# A nanobody interface with RsmD

An arginine projects from a loop of the target, offering a positive charge to pair with and a long stem to lean against. The target is RsmD, a 16S rRNA (guanine(966)-N(2))-methyltransferase from a Chloroflexota bacterium, and the binder is a nanobody. All structures and outcomes here are computed by a structure prediction model and may not match real binding.

Target sequence: MGTPRANARTPARIPRVRVIAGSAKGRTLDAPRDGATRPATDRIRESLFAILEPVLGDARVLDLFAGAGTLGIEALSRGAASVTFVERSAEALKALRKNIATTHFDDRAEVVSANVLGFLEQIAGSYDVVFCDPPFADTAMLEATLAHPRLAAALAPEAYVVARVLRKHQPRVPAGARVLRVKQIGEESLLFLRYDADGGGG

Starting nanobody: QVQLQESGGGLVQAGGSLRLSCVASGRGSSLGLVVWFRQAPGKERKFVAAINDRTTVYAESVKGRFTISRDNAKNTVHLQMNSLKPEDTAVYYCHSLTRSTGEQYWGKGTQVTVSS

In silico complex, binder last:
Amino acid sequence: MGTPRANARTPARIPRVRVIAGSAKGRTLDAPRDGATRPATDRIRESLFAILEPVLGDARVLDLFAGAGTLGIEALSRGAASVTFVERSAEALKALRKNIATTHFDDRAEVVSANVLGFLEQIAGSYDVVFCDPPFADTAMLEATLAHPRLAAALAPEAYVVARVLRKHQPRVPAGARVLRVKQIGEESLLFLRYDADGGGG
Amino acid sequence: QVQLQESGGGLVQAGGSLRLSCVASGRGSSLGLVVWFRQAPGKERKFVAAINDRTTVYAESVKGRFTISRDNAKNTVHLQMNSLKPEDTAVYYCHSLTRSTGEQYWGKGTQVTVSS
């Protein structure tokens, strides 16, 4: 499991992430071997899910930029009805699929191998919670995702869209959405967004 | 009040180039995020490229062929399209969030037709 790639030593420790609460509490989740994703810390996940607790039971969750799935898997452990995970990286997908299997959430997880903006062009269904956690360097990707015309149309009434960002790189929020809460944790912020029911219209 | 106008479309042979422009006019119309979408007849509108103050992002199908850039002094975003293919044929739309308010605007589109 933690074996390095064939021709190289791993230059840094692979971060360990545990499911914090719920039916899979304590299970260790693998990180992608290439180190390209940055999982939210325990402190960030604790704060996020404390805020989401009243809305997670039986929620339909969309984990955009899923990485190894640490946000979506935590949501499943805490009672979400389903999670759709969107991820394009082969190494991240390998870790994600293993983590879903290890936590026994296969029957409530859908994994979509796609770029997020391409996925949104074909999005179907209605989601109660959406995680937007792209790499911090990809600020245009985050803004284009939040402003994507089909995102608003895929939100259930009272849905939360949550973005994780660097404190100094706050995204532009489309006028059809408003920031309900900002939670600052170190150099990062969690933005909790609510989109208007008539959804940025255009 | 605020209007977006695309220009630069037309008919071009495969392998050719076109440069699209998206110009914002009206008071308070400073461009923030600009996204190019395209829509072929009978198809869903698809993402092409986006630019904000800091970074760019491209659809996989156009990486290496298309370049998005901005000229803040002229309140304009350009899409340079090289090595055009027949599958690039579509109406191209710019979509923008204004810099200060995040108000959303769409252009009317410009037709790009790539013949073989």

Residues are numbered sequentially along each chain, not by an antibody scheme. The arginine is target R172. The binder's CDR3 loop lies along target R172 to A175, CDR2 meets T139 to E143 and H169, and the framework covers L117, P149 and R150. Each mutant is built on the running best, initially the starting nanobody.

## CDR3 and its neighbors

The G32S/L97E mutant is examined for binding, and the prediction is a large loss relative to the running best. Binder G32 in CDR1 only grazes target R172, while L97 nestles against A147, R172 and P174. Glutamate may be poorly suited to this largely nonpolar niche, but the mutant has no reliable pose, and either mutation could be responsible.

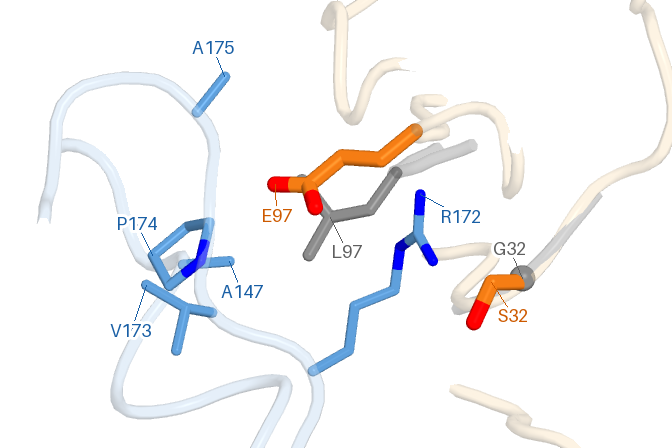
L97E and G32S near target A147, R172 and P174, with old side chains gray, new ones orange and target residues blue. The close-ups each come from a single predicted structure, whose polar contacts are dashed; the discussion ignores those that don't recur across predictions.

G32S/L97I/Q104E on the binder sends predicted binding far below the running best, again without a dependable pose. Isoleucine keeps position 97 hydrophobic but branches nearer the backbone, and glutamate puts a charge where Q104 rests on target P174. Both mutants so far contain G32S, so neither isolates position 97.

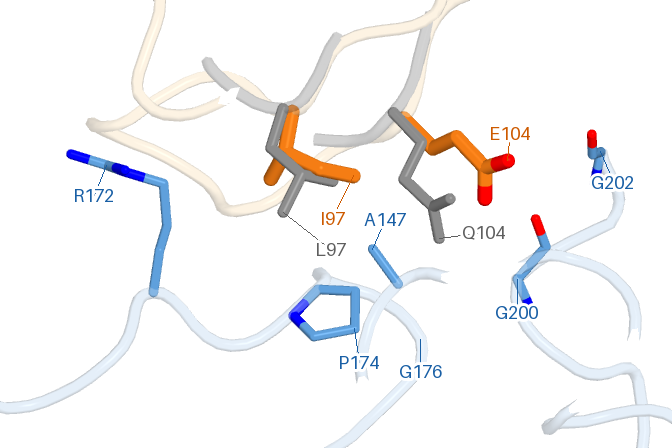
L97I and Q104E, laid onto the earlier pose, near target A147, R172 and P174.

Carrying N52L/L97F/R99Q, the binder is expected to bind much less readily. Binder N52 hydrogen-bonds to target T139 and E143, which a leucine side chain cannot do. Phenylalanine enlarges position 97, and glutamine removes the charge of R99, whose backbone bonds to target R172. With no settled pose, these effects cannot be separated.

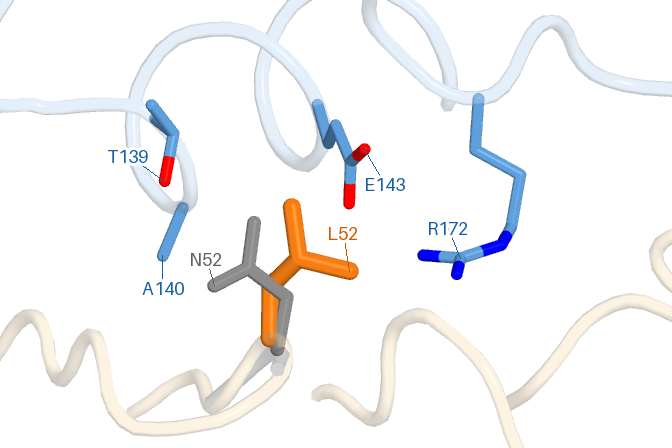
N52L, laid onto the earlier pose, near target T139, A140 and E143.

## The CDR2 contacts

With T55W/V57W/E103M, the modelled complex seems far more loosely bound and has no well-defined arrangement. Binder T55 hydrogen-bonds to target T139 and the A140 backbone, V57 touches A140 and M141, and E103 just brushes A175. Two tryptophans plausibly crowd a surface that small residues approach closely.

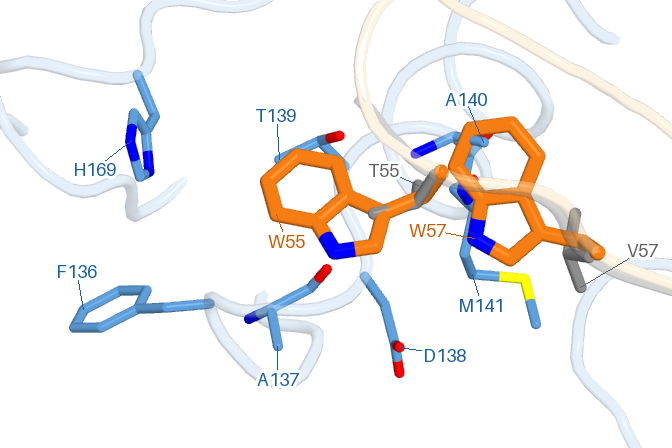
T55W and V57W, laid onto the earlier pose, near target T139, A140 and M141.

Against the target, the D53S mutant is predicted to perform far worse than the running best. Binder D53 forms a salt bridge with target R172, and serine is both shorter and uncharged. That this lone mutation leaves no credible pose suggests that the charge pair anchors the interface.

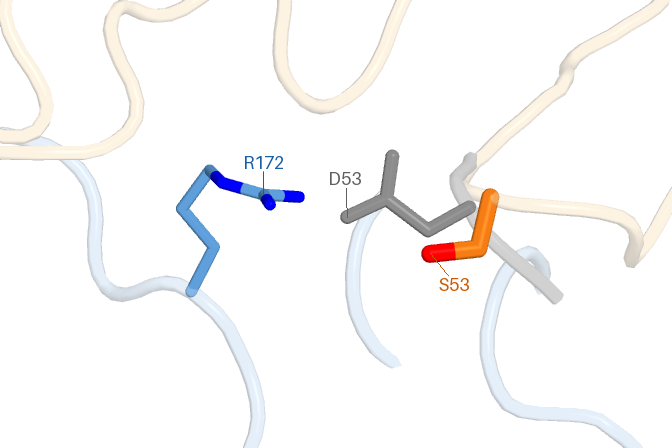
D53S, laid onto the earlier pose, near target R172.

The G32N/R54K/V57N mutant is predicted to show much weaker binding than the running best. Lysine retains the charge of binder R54 but lacks the flat guanidinium group of a residue that touches and hydrogen-bonds to target H169. Asparagines replace the glycine near target R172 and the valine against A140 and M141. No trustworthy pose emerges to show which matters most.

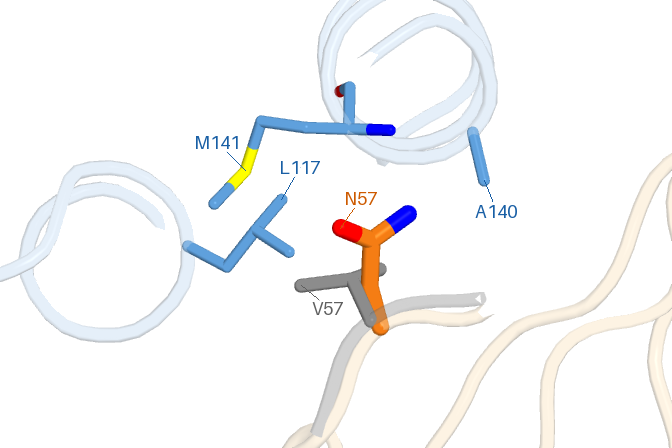
V57N, laid onto the earlier pose, near target L117, A140 and M141.

## Along the R172 loop

For G102A, the computed result is a gain in binding over the running best. Binder G102 makes a backbone-to-backbone hydrogen bond with target A175. Alanine preserves it and adds contact with R172 and P174, although the backbone bond from binder R99 to R172 disappears. The methyl group apparently fills a useful space, and this mutant becomes the running best.

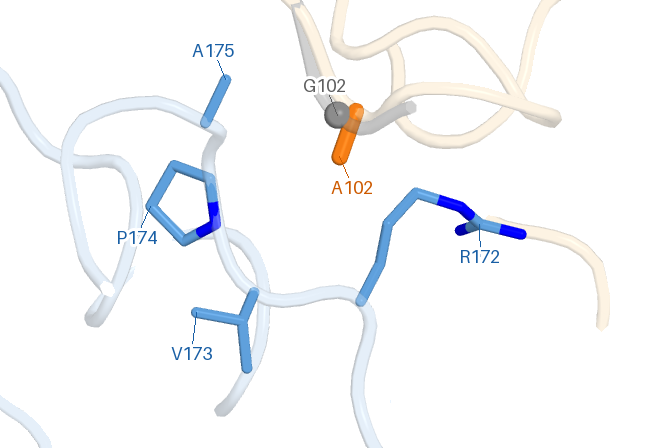
G102A beside target R172, P174 and A175.

T98Y on the binder brings predicted binding sharply down, with no reliable pose. Binder T98 hardly reaches target R172, so its contacts do not explain the loss. A large ring might disturb the shape of CDR3.

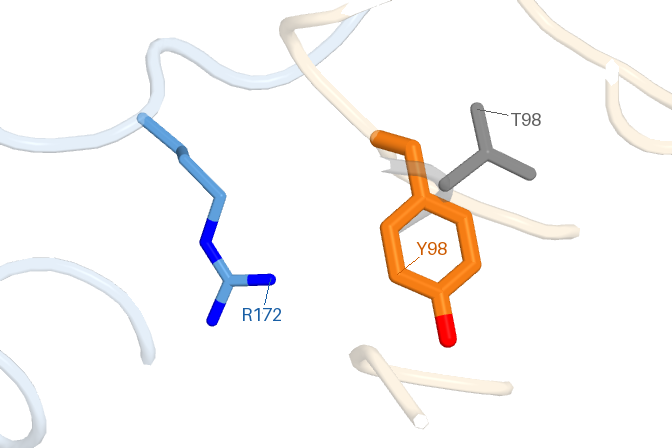
T98Y near target R172.

## The surface around T139 and A140

Given T55Y, the binder is expected to engage the target far less readily and finds no definite pose. In the running best, T55 hydrogen-bonds to the backbones of target T139 and A140 and to the T139 side chain. Tyrosine also has a hydroxyl, but probably holds it too far out to serve these partners.

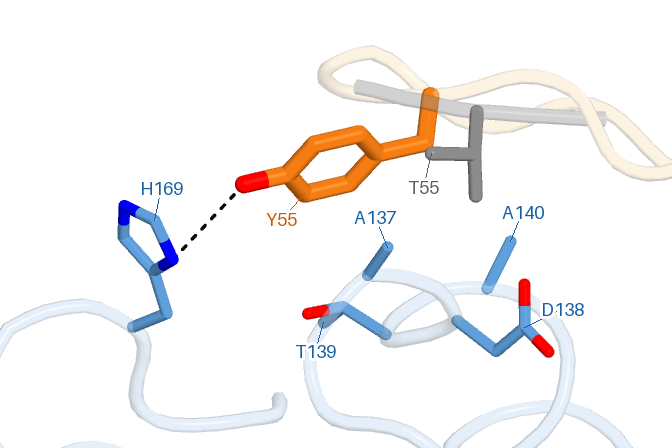
T55Y near target D138, T139 and A140.

With T55I/L97I, the predicted complex seems much looser, and its arrangement is uncertain. Isoleucine keeps the branching of binder T55 but removes the hydroxyl facing target T139. L97I also reshapes the contact with A147, R172 and P174, so the cause remains ambiguous.

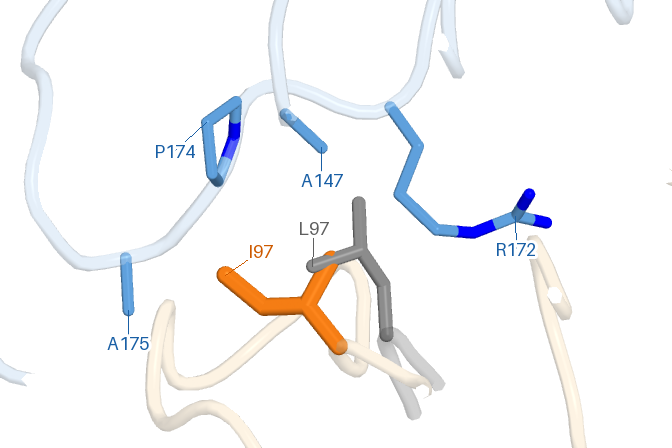
L97I, laid onto the earlier pose, near target A147, R172 and P174.

The T55S/T98I mutant performs better than the running best in the prediction. Binder S55 retains threonine's hydrogen bonds to target T139 and A140, and N52 gains close contact with T139. I98, like its predecessor, only skims R172. Shedding a methyl group may let CDR2 settle closer, though neither mutation is tested alone. Both are carried forward.

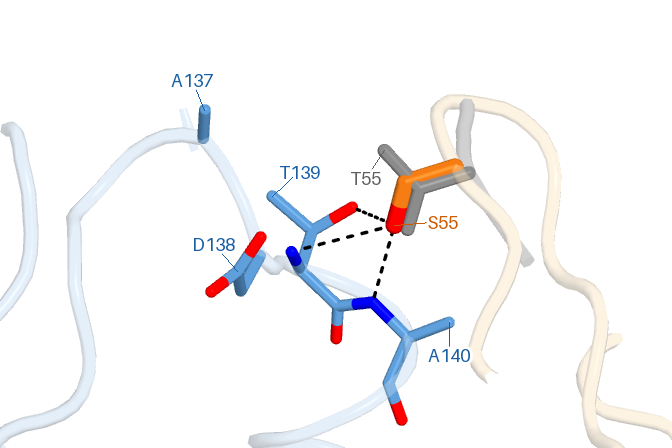
T55S beside target T139 and A140.

## The edges of the interface

The G32A/T101V mutant is expected to bind far more weakly than the running best. Binder A32 now presses against target R172, while V101 loses threonine's faint contact with A175. Elsewhere, binder N52, L97 and A102 lose their packing against target E143, A147 and P174, respectively. The added methyl at position 32 may shift the binder, trading established contacts for a new one, but T101V could also contribute.

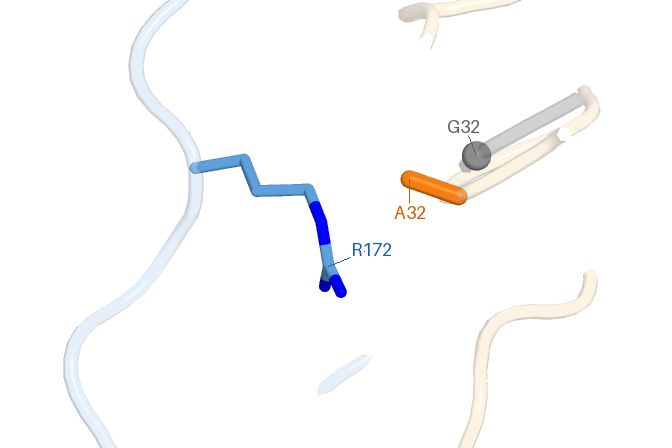
G32A beside target R172.

For V35H/V57L, the modelled result is a large loss in binding relative to the running best, with no convincing pose. Histidine brings a polar ring where binder V35 lightly touches target A144, and leucine lengthens the side chain against A140 and M141. Either could crowd these close-lying surfaces.

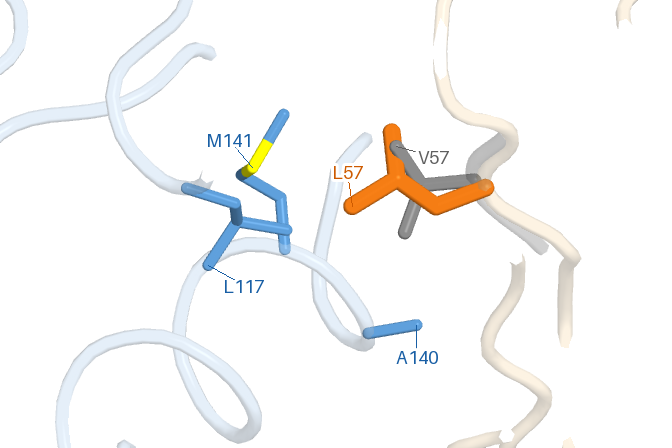
V57L, laid onto the earlier pose, near target L117, A140 and M141.

S100A on the binder leaves predicted binding about level with the running best. Neither serine nor alanine makes lasting contact with the target, so the hydroxyl appears dispensable. The running best keeps S100.

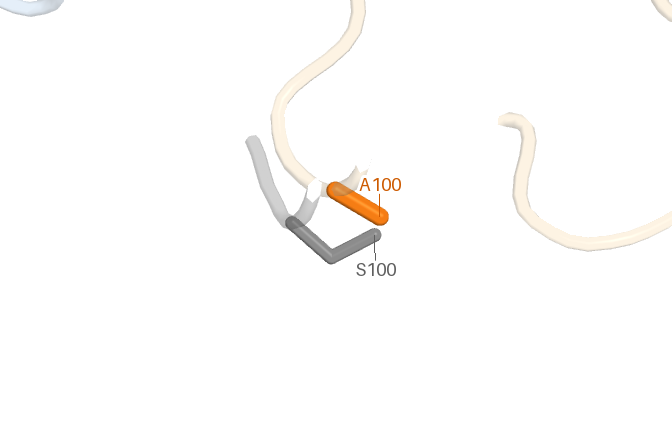
S100A, with no target residue close enough to be drawn.

## Charges around H169 and R172

Bearing R54K/R99T, the binder is predicted to bind less readily. Binder R54 lies against target T139 and H169 and hydrogen-bonds to the histidine, whereas lysine scarcely reaches either. T99 removes a positive charge near target R172 but gives up most of R99's contact with it, and binder N52 loses its packing against E143. The lost contacts seem to outweigh any relief of repulsion.

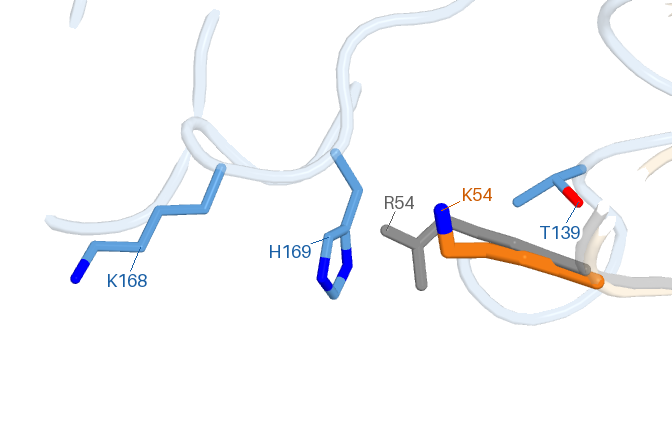
R54K near target T139 and H169.

With R99D/A102H/Q104M, the modelled complex seems more tightly bound. Binder D99 replaces a like-charge encounter with a salt bridge to target R172. H102 keeps the backbone bond to A175, spreads across R172, P174 and A175, and hydrogen-bonds to the V173 backbone. M104 settles against A147, which Q104 only grazes in the running best, while binder L97 loses contact with A147 and P174. Each new residue suits its surroundings, but their contributions are not separated. All three enter the running best.

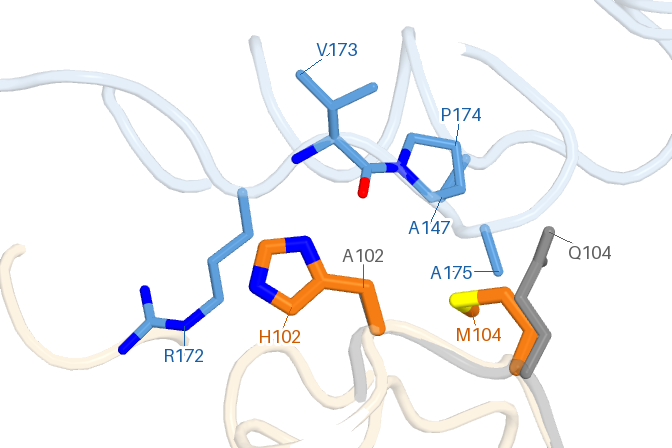
A102H and Q104M beside target A147 and R172 to A175.

Against the target, the D53L mutant fares far worse than the running best in the model and has no dependable pose. Leucine resembles aspartate in shape but cannot form binder D53's salt bridge with target R172. The acid at position 99 apparently cannot compensate.

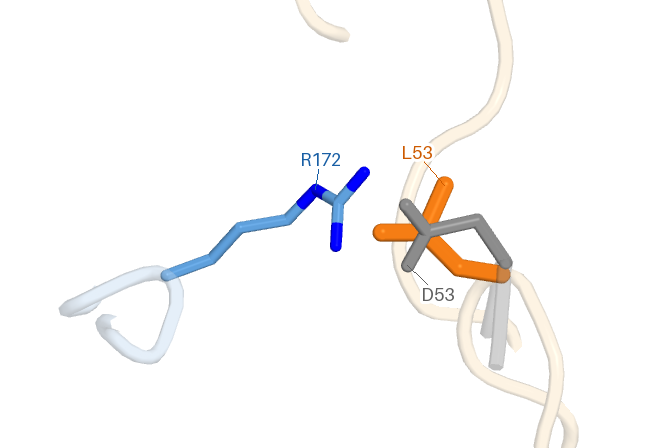
D53L, laid onto the earlier pose, near target R172.

## What the target wants

The best design overall carries T55S/T98I/R99D/G102H/Q104M. It is predicted to bind far better than the starting nanobody, and its interface is modelled with confidence.

Final nanobody: QVQLQESGGGLVQAGGSLRLSCVASGRGSSLGLVVWFRQAPGKERKFVAAINDRSTVYAESVKGRFTISRDNAKNTVHLQMNSLKPEDTAVYYCHSLIDSTHEMYWGKGTQVTVSS

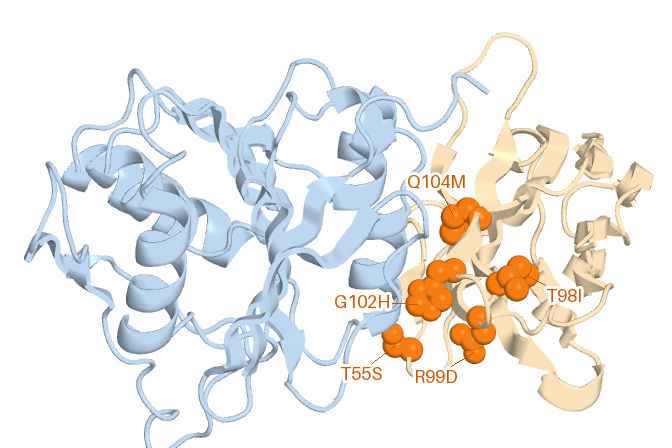
The whole final complex, target pale blue and binder pale orange, with side chains that differ from the start as orange spheres.

The predictions favor acidic side chains around target R172. Binder D53 has the clearest support, since both single replacements fail, and D99 adds another salt bridge as part of a successful combination. Position 102 benefits from a side chain that lies along the target loop while preserving the backbone bond to A175. Alanine does this, and histidine also bonds to V173. Nearby, methionine at 104 covers target A147.

Facing target T139 to E143, the predictions favor a small hydroxyl residue at binder position 55, with N52 for hydrogen bonding and V57 for compact nonpolar contact. R54 reaches H169 better than lysine does. The framework, never mutated here, sets F37 and W106 against target P149, F47 against L117, and E44 opposite R150.

The changes to avoid, according to the predictions, are loss of the charge at binder position 53 and tyrosine at 55 or 98. G32, V57 and L97 are also best retained, although their replacements are tested only in combination with other mutations.